Side-chain substitutions in a minibinder against a DUF669 domain-containing protein

The starting design was a 64-residue minibinder that lay against a DUF669 domain-containing protein, using two helices and a small sheet to meet a surface made largely of loops. All structures and effects on binding described here came from computed models of the complex, not from measurements.

Target sequence: MSIRDRVNSVKESWNVASDGINDGYQGLESGEYLVMAAKITRSDWDTVNVRAEVIEGENTGTNDFISLGVDELKKDGTPLPDFVIDRNIKTISKLAYVLGVDIPDEAWDDVGDLVEVFKPAEGGMFKMILTVKPNKKRPEYPFKEYDFEKVDANELPNTEIDVADEDIPF

Starting design: SEEEEAREMAFDALELIAKRLGVDPADAPGHLADIERTSDTTVNVYMGKAVYRYNAETEELKEI

Modelled complex:
């Protein structure tokens, strides 16, 4: 790729008159993405972390990191409000649903156990519904909200697998 | 809208929260669990085990 081609590419998304050299959010925009759950881990913040890799379209290969908490209590040991706890449970439950994971009741007590329950779903595909809400003071660090949907069979990419169907594990 | 205003107040609060916590600002928004508008000028920000009340008129932040 020539530098002229690179200059044209930069100018398609960057306005010299109004944009900074190193400012702005570098991740996915708001939208719906077909993704693979490439890795599911416990984060350093004791959340369920999913590395979601986009598997079709112009953003193919781009990662987004989903971080889902399970806290019930504030630092002082008093409860968080029900609406906070309920949203966390609902978000994790929807992720489990779209990945075909059944969460045993006891796994909710420990983030490590919860992550282990999700581990077999690595490589699973789902639709990620991403909302990116801008942060005016720190544009590089937006707030992200997630919803999830199961992948419809009609949305699967057309592949050469039909020729080699016998090679696909059942 | 009321939701946009609450979100803008919460982002203003996140600047102060990151300073108070002594953390990288990149980490504060990623752990925002929820926003609760409590008046035209006040918002609660829920970040895991930490809860903050922010008043946009006075620019005061209080952990609650």
């Amino acid at each position: 790729m020539s530098i002229r081609d690179r200059v044209n590419s930069v100018k398609e998304s960057w306005n010299v008159a109004s944009d900074g050299i190193n400012d702005g959010y570098q991740g996915l925009e708001s939208g719906e993405y077909l993704v693979m759950a490439a890795k599911i881990t416990r984060s350093d913040w004791d959340t369920v972390n999913v590395r979601a890799e986009v598997i079709e379209g112009e953003n193919t290969g781009t990662n987004d990191f989903i971080s889902l908490g399970v806290d019930e209590l504030k630092k002082d040991g008093t409860p968080l409000p029900d609406f906070v706890i309920d949203r966390n449970i609902k978000t994790i439950s929807k992720l489990a649903y779209v990945l075909g994971v059944d969460i045993p009741d006891e796994a909710w007590d420990d983030v490590g156990d919860l992550v282990e329950v999700f581990k077999p779903a690595e490589g699973g595909m789902f639709k990620m519904i991403l909302t990116v809400k801008p942060n005016k003071k720190r544009p590089e660090y937006p707030f992200k909200e997630y919803d999830f949907e199961k992948v419809d069979a009609n949305e699967l990419p057309n592949t050469e697998i039909d020729v080699a169907d016998e090679d696909i594990p059942f | 809208s009321e939701e946009e205003e609450a979100r803008e107040m919460a982002f203003d609060a996140l600047e102060l929260i990151a300073k108070r916590l002594g953390v990288d600002p990149a980490d504060a928004p990623g752990h925002l669990a929820d926003i609760e508008r409590t008046s035209d000028t006040t918002v609660n920000v829920y970040m895991g085990k930490a809860v903050y009340r922010y008043n946009a008129e006075t620019e005061e932040l209080k952990e609650i």

The binder's first helix ran along the target's basic loop, from Lys133 to Arg138, and its second helix reached target Tyr141 and Trp45. Its sheet and an adjoining loop faced target Phe83, Val84 and Arg87 and the stretch from Asp71 to Lys75. Each candidate was compared with the parent sequence, meaning the best design up to that point.

The first candidate, Ala33Glu/Tyr52Asn, was predicted to bind the target worse. Both strand residues had made only glancing contact, binder Ala33 with target Val84, Arg87 and Asn88, and binder Tyr52 with target Lys75. The candidate could not be placed reliably, and those faint contacts did not explain the loss.

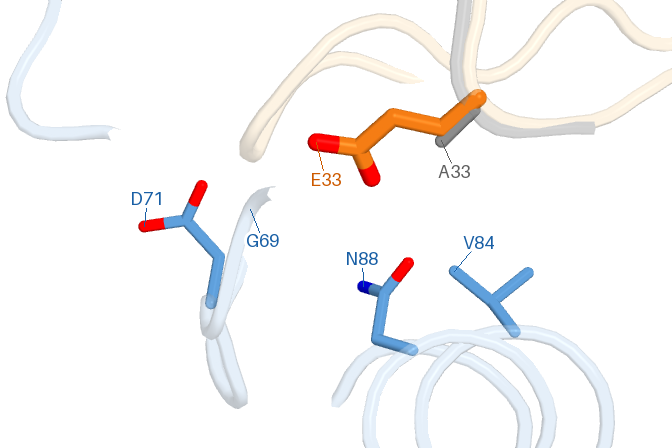
Ala33Glu overlaid on the parent pose near target Gly69, Asp71, Val84 and Asn88, with the old side chain gray, the new one orange and target residues blue. Dashes in these pictures mark polar contacts in a single prediction; the text goes by what most predictions agree on, which may be fewer bonds.

The Glu8Trp form gripped the target less tightly in the model. Glu8, on the binder's first helix, had formed a salt bridge with target Lys136. No dependable pose emerged with tryptophan, perhaps because a neutral ring could not replace that charge pair.

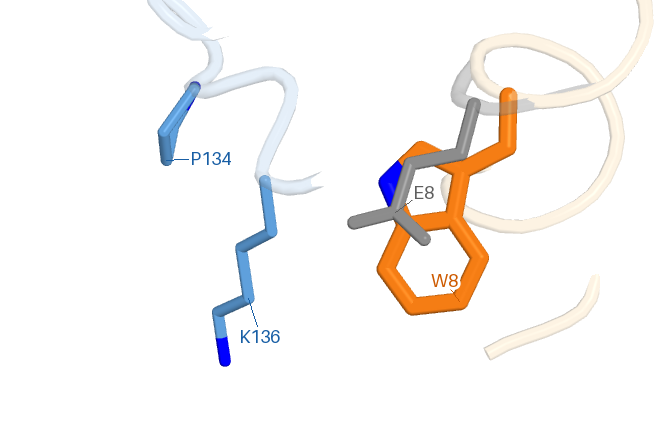
Glu8Trp beside target Pro134 and Lys136.

Predicted binding under Tyr46Ala/Lys49Arg was impaired. On the binder's second strand, Tyr46 had rested against target Pro81, Phe83 and Val84. In the following loop, Lys49 had paired with target Asp71, lain along Lys74 and made a backbone hydrogen bond to Lys75. The new arrangement was uncertain, and neither substitution could be blamed alone.

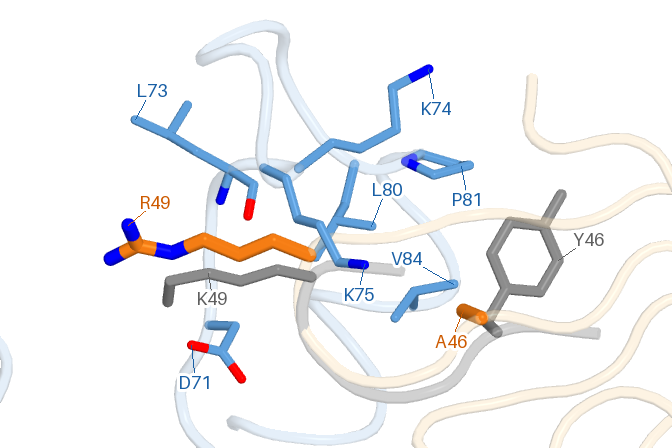
Tyr46Ala/Lys49Arg overlaid on the parent pose among target Asp71, Lys74, Lys75, Pro81 and Val84.

In the presence of Glu8Arg, modelled binding appeared diminished, with no well-defined pose. The substitution reversed the charge that had paired with target Lys136. Repulsion may have contributed, but since tryptophan also fared worse here, loss of the acid was the simpler inference.

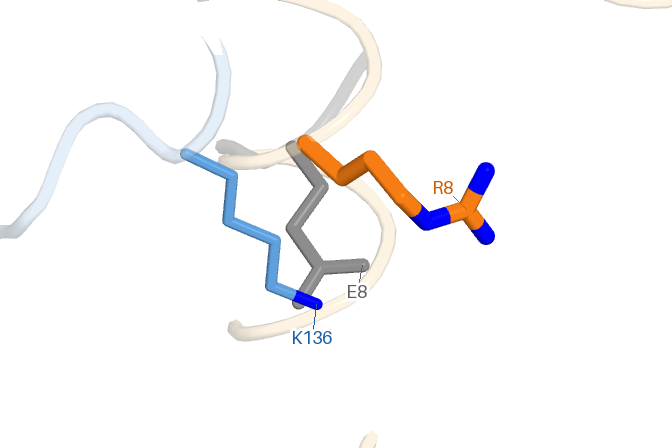
Glu8Arg overlaid on the parent pose beside target Lys136.

The Lys49Trp variant was expected to bind worse. Its position on the target was unresolved. Lysine had offered both a slender chain beside target Lys74 and Lys75 and a positive tip for Asp71, a combination that a bulky, neutral ring probably could not match.

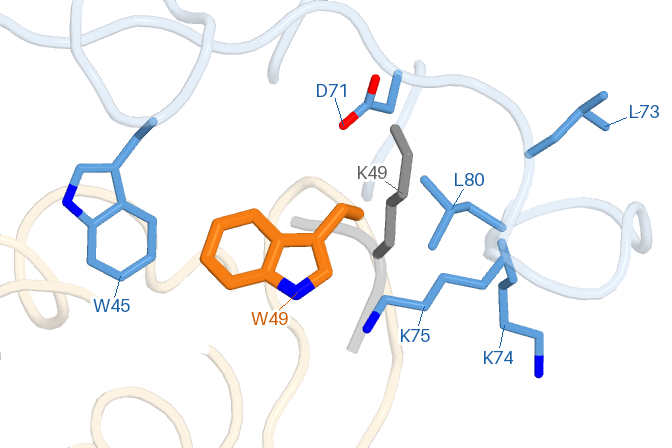
Lys49Trp among target Trp45, Asp71, Lys74 and Lys75.

The Ala33Gln/Asp34Ile form was predicted to grip the target far more tightly. On the binder's first strand, Asp34 had touched target Phe83 and formed a salt bridge with Arg87. Ile34 gave up the charge pair but nestled against Phe83, Val84 and Arg87, plausibly a better match for that largely nonpolar patch. Binder Gln33 only grazed target Thr47, Gly69 and Phe143. Elsewhere, binder Asp12 gained packing against target Lys137, as did binder Ile35 against target Phe143. The substitutions were not tested separately, and both entered the parent sequence.

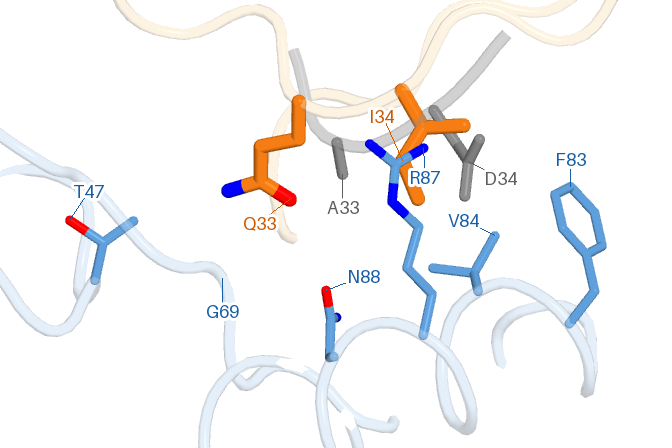
Ala33Gln/Asp34Ile with target Thr47, Gly69, Phe83, Val84, Arg87 and Asn88.

Computed binding under Phe11Met/His31Glu was impaired. On the binder's first helix, Met11 kept the phenylalanine's contacts with target Asn135 and Phe143 but exchanged Pro134 for Lys136. On the second, Glu31 left target Trp45 and hydrogen-bonded to the backbone of Ser67. The salt bridge from binder Glu15 to target Arg138 also gave way to one with Lys137. Losing either ring could have been responsible.

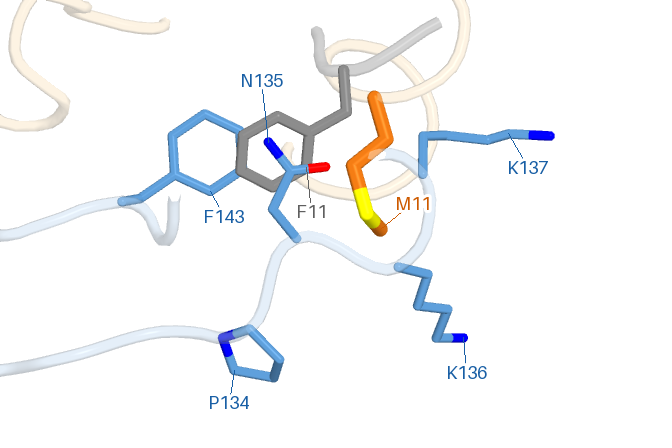
Phe11Met beside target Pro134, Asn135, Lys136, Lys137 and Phe143.

With Tyr46Gly, predicted binding appeared greatly diminished, and no trustworthy pose was found. Glycine left no side chain to cover target Pro81, Phe83 and Val84, and may also have loosened the strand. A need for the ring would fit the earlier candidate containing Tyr46Ala as well.

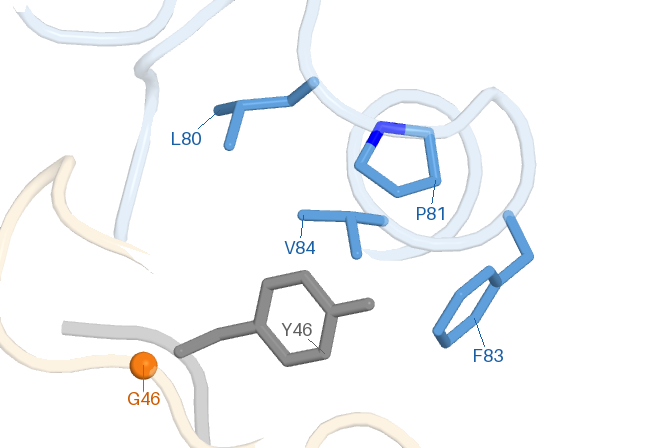
Tyr46Gly overlaid on the parent pose near target Leu80, Pro81, Phe83 and Val84.

The Glu15Trp variant bound worse in the prediction. Glu15, on the binder's first helix, had touched target Lys137 and formed a salt bridge with Arg138. Tryptophan instead leaned on Arg138 and Tyr141, which apparently did not repay the lost charge pair.

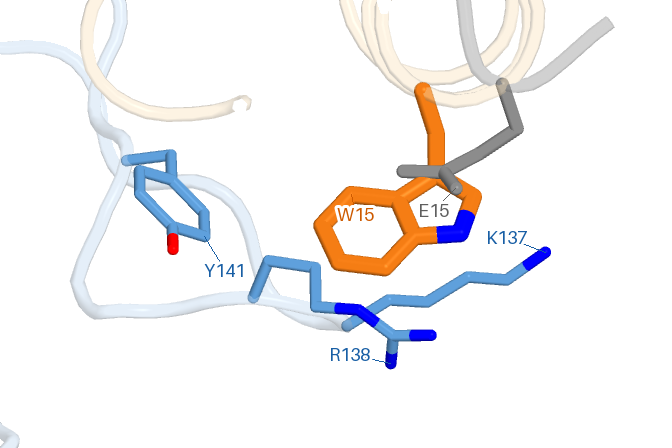
Glu15Trp with target Lys137, Arg138 and Tyr141.

The His31Ile form was modelled as holding the target less tightly. Isoleucine still lay against target Trp45 but could not make histidine's hydrogen bond to it. With the earlier Glu31, this suggested that the site preferred a residue able to pack against Trp45 and hydrogen-bond to it at once.

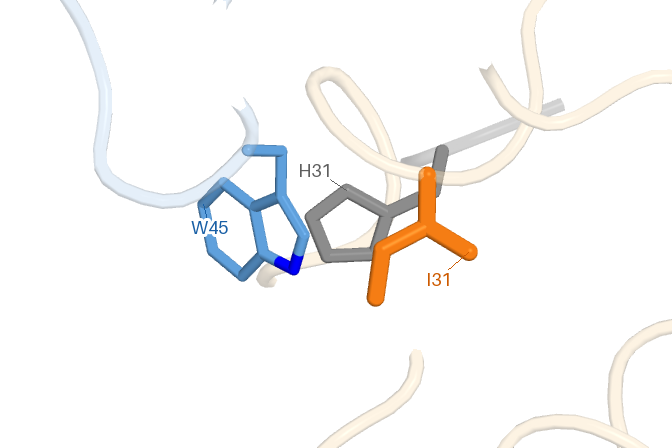
His31Ile beside target Trp45.

Under Glu15Gln, binding was predicted to suffer. Glutamine is close to glutamate in size but uncharged, and it kept no stable contact with the target. Binder His31 also lost its hydrogen bond to target Trp45. Both replacements of Glu15 thus pointed to the value of a negative charge near target Arg138.

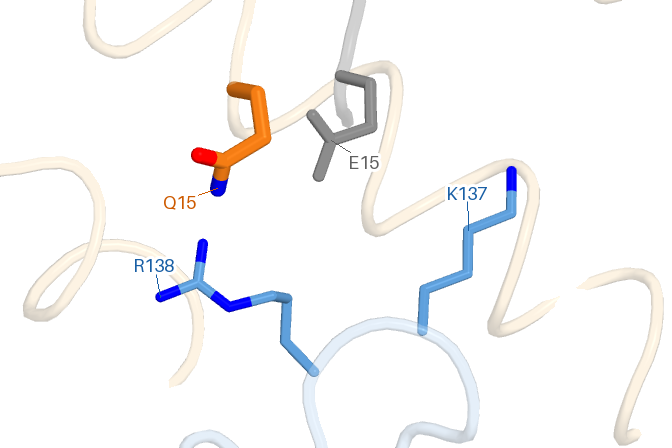
Glu15Gln with target Lys137 and Arg138.

In the presence of Leu32Val, computed binding appeared weaker. This binder loop position touched target Phe143 before and after, and binder Ala10 and Leu14 now joined it, while binder Asp12 lost its packing against target Lys137. These mixed changes offered no clear explanation.

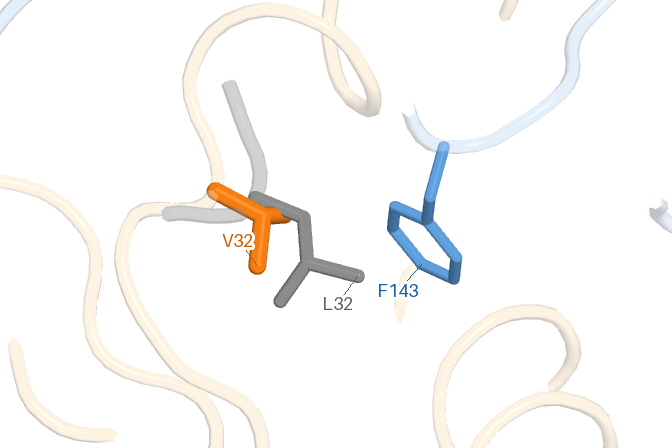
Leu32Val beside target Phe143.

The Val51Leu variant was predicted to bind far worse. Val51, on the binder's third strand, had sat against target Lys74, which leucine scarcely reached. The binder shifted, and its Ile34 left target Val84 and Arg87 and met Phe143. A modest change in side-chain shape seemed to have disturbed the seating of the sheet.

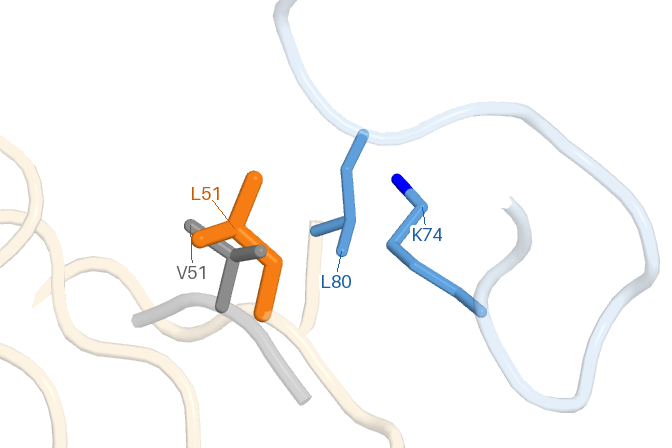
Val51Leu near target Lys74 and Leu80.

The Gly48Pro form gripped the target more tightly in the model. Glycine in this binder loop had only skimmed target Asp71 and Leu80, whereas proline settled against Trp45 and Thr47. Its ring probably helped by adding nonpolar surface and stiffening the turn. Binder Leu21 also reached target Trp45, and binder Glu4 paired with target Lys136, although some packing was lost elsewhere. Pro48 was carried into the parent sequence.

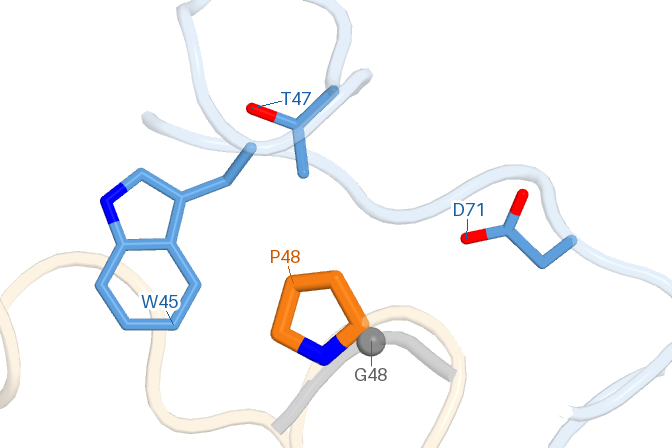
Gly48Pro with target Trp45, Thr47 and Asp71.

Predicted binding under Pro29Met was improved. Proline on the binder's second helix had contacted target Tyr141, and methionine reached both Tyr141 and Phe143. Its longer, flexible side chain likely suited the span between the two aromatic rings. Met29 joined the parent sequence.

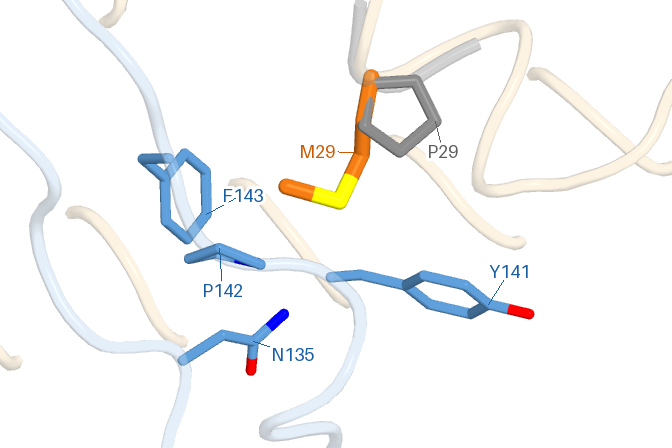
Pro29Met among target Asn135, Tyr141, Pro142 and Phe143.

With Glu4Lys/Gln33His, modelled binding appeared diminished. Lys4, on the binder's first helix, lost the salt bridge to target Lys136 and found no lasting partner. In this parent, binder Gln33 had made a backbone hydrogen bond with target Arg87 and a hydrogen bond to Asn88, while histidine rested on target Gly69 instead. Either loss might have accounted for the result.

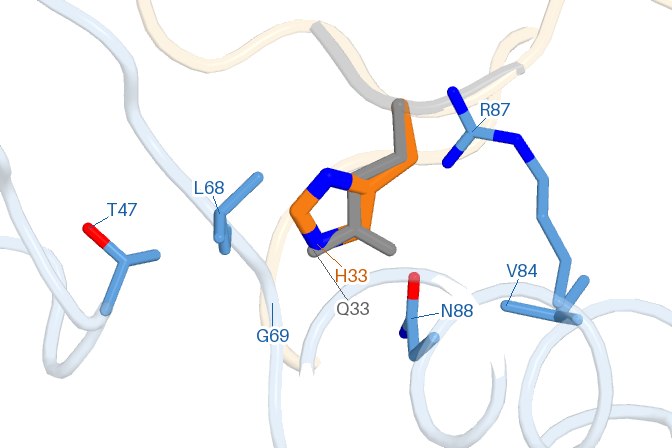
Gln33His with target Thr47, Gly69, Val84, Arg87 and Asn88.

The best design overall carried Pro29Met/Ala33Gln/Asp34Ile/Gly48Pro. Its interface was modelled with confidence, and it was predicted to bind far better than the starting design.

Final sequence: SEEEEAREMAFDALELIAKRLGVDPADAMGHLQIIERTSDTTVNVYMPKAVYRYNAETEELKEI

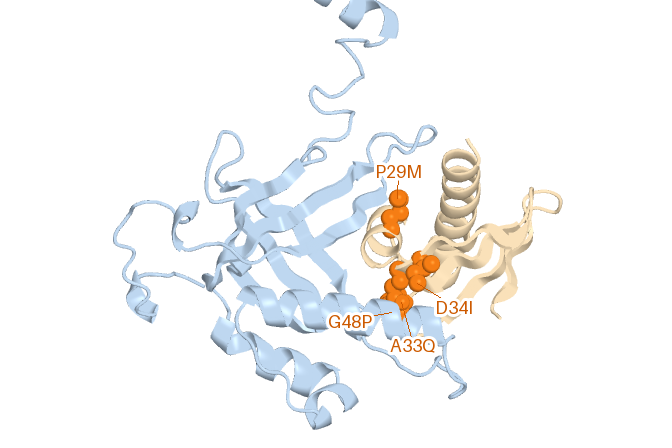
The whole final complex, with the target pale blue, the binder pale orange and the side chains that differ from the start as orange spheres.

Taken together, the predictions favored nonpolar cover over three target patches. Binder Ile34 and the aromatic Tyr46 covered target Phe83 and Val84, with binder Gln33 hydrogen-bonding alongside, although the benefit of positions 33 and 34 was seen only as a pair. Binder Phe11, Met29 and Leu32 met the patch formed by target Tyr141 and Phe143. Around target Trp45, the models preferred a compact proline at binder position 48 and a hydrogen-bonding histidine at 31.

The predictions also favored complementary charges: acids on the binder's first helix facing the target's basic loop, most clearly at positions 8 and 15, and a lysine at 49 near target Asp71. They argued against neutralizing or reversing those charges, stripping the ring from binder Tyr46, and assuming that conservative substitutions such as Leu32Val or Val51Leu would be harmless.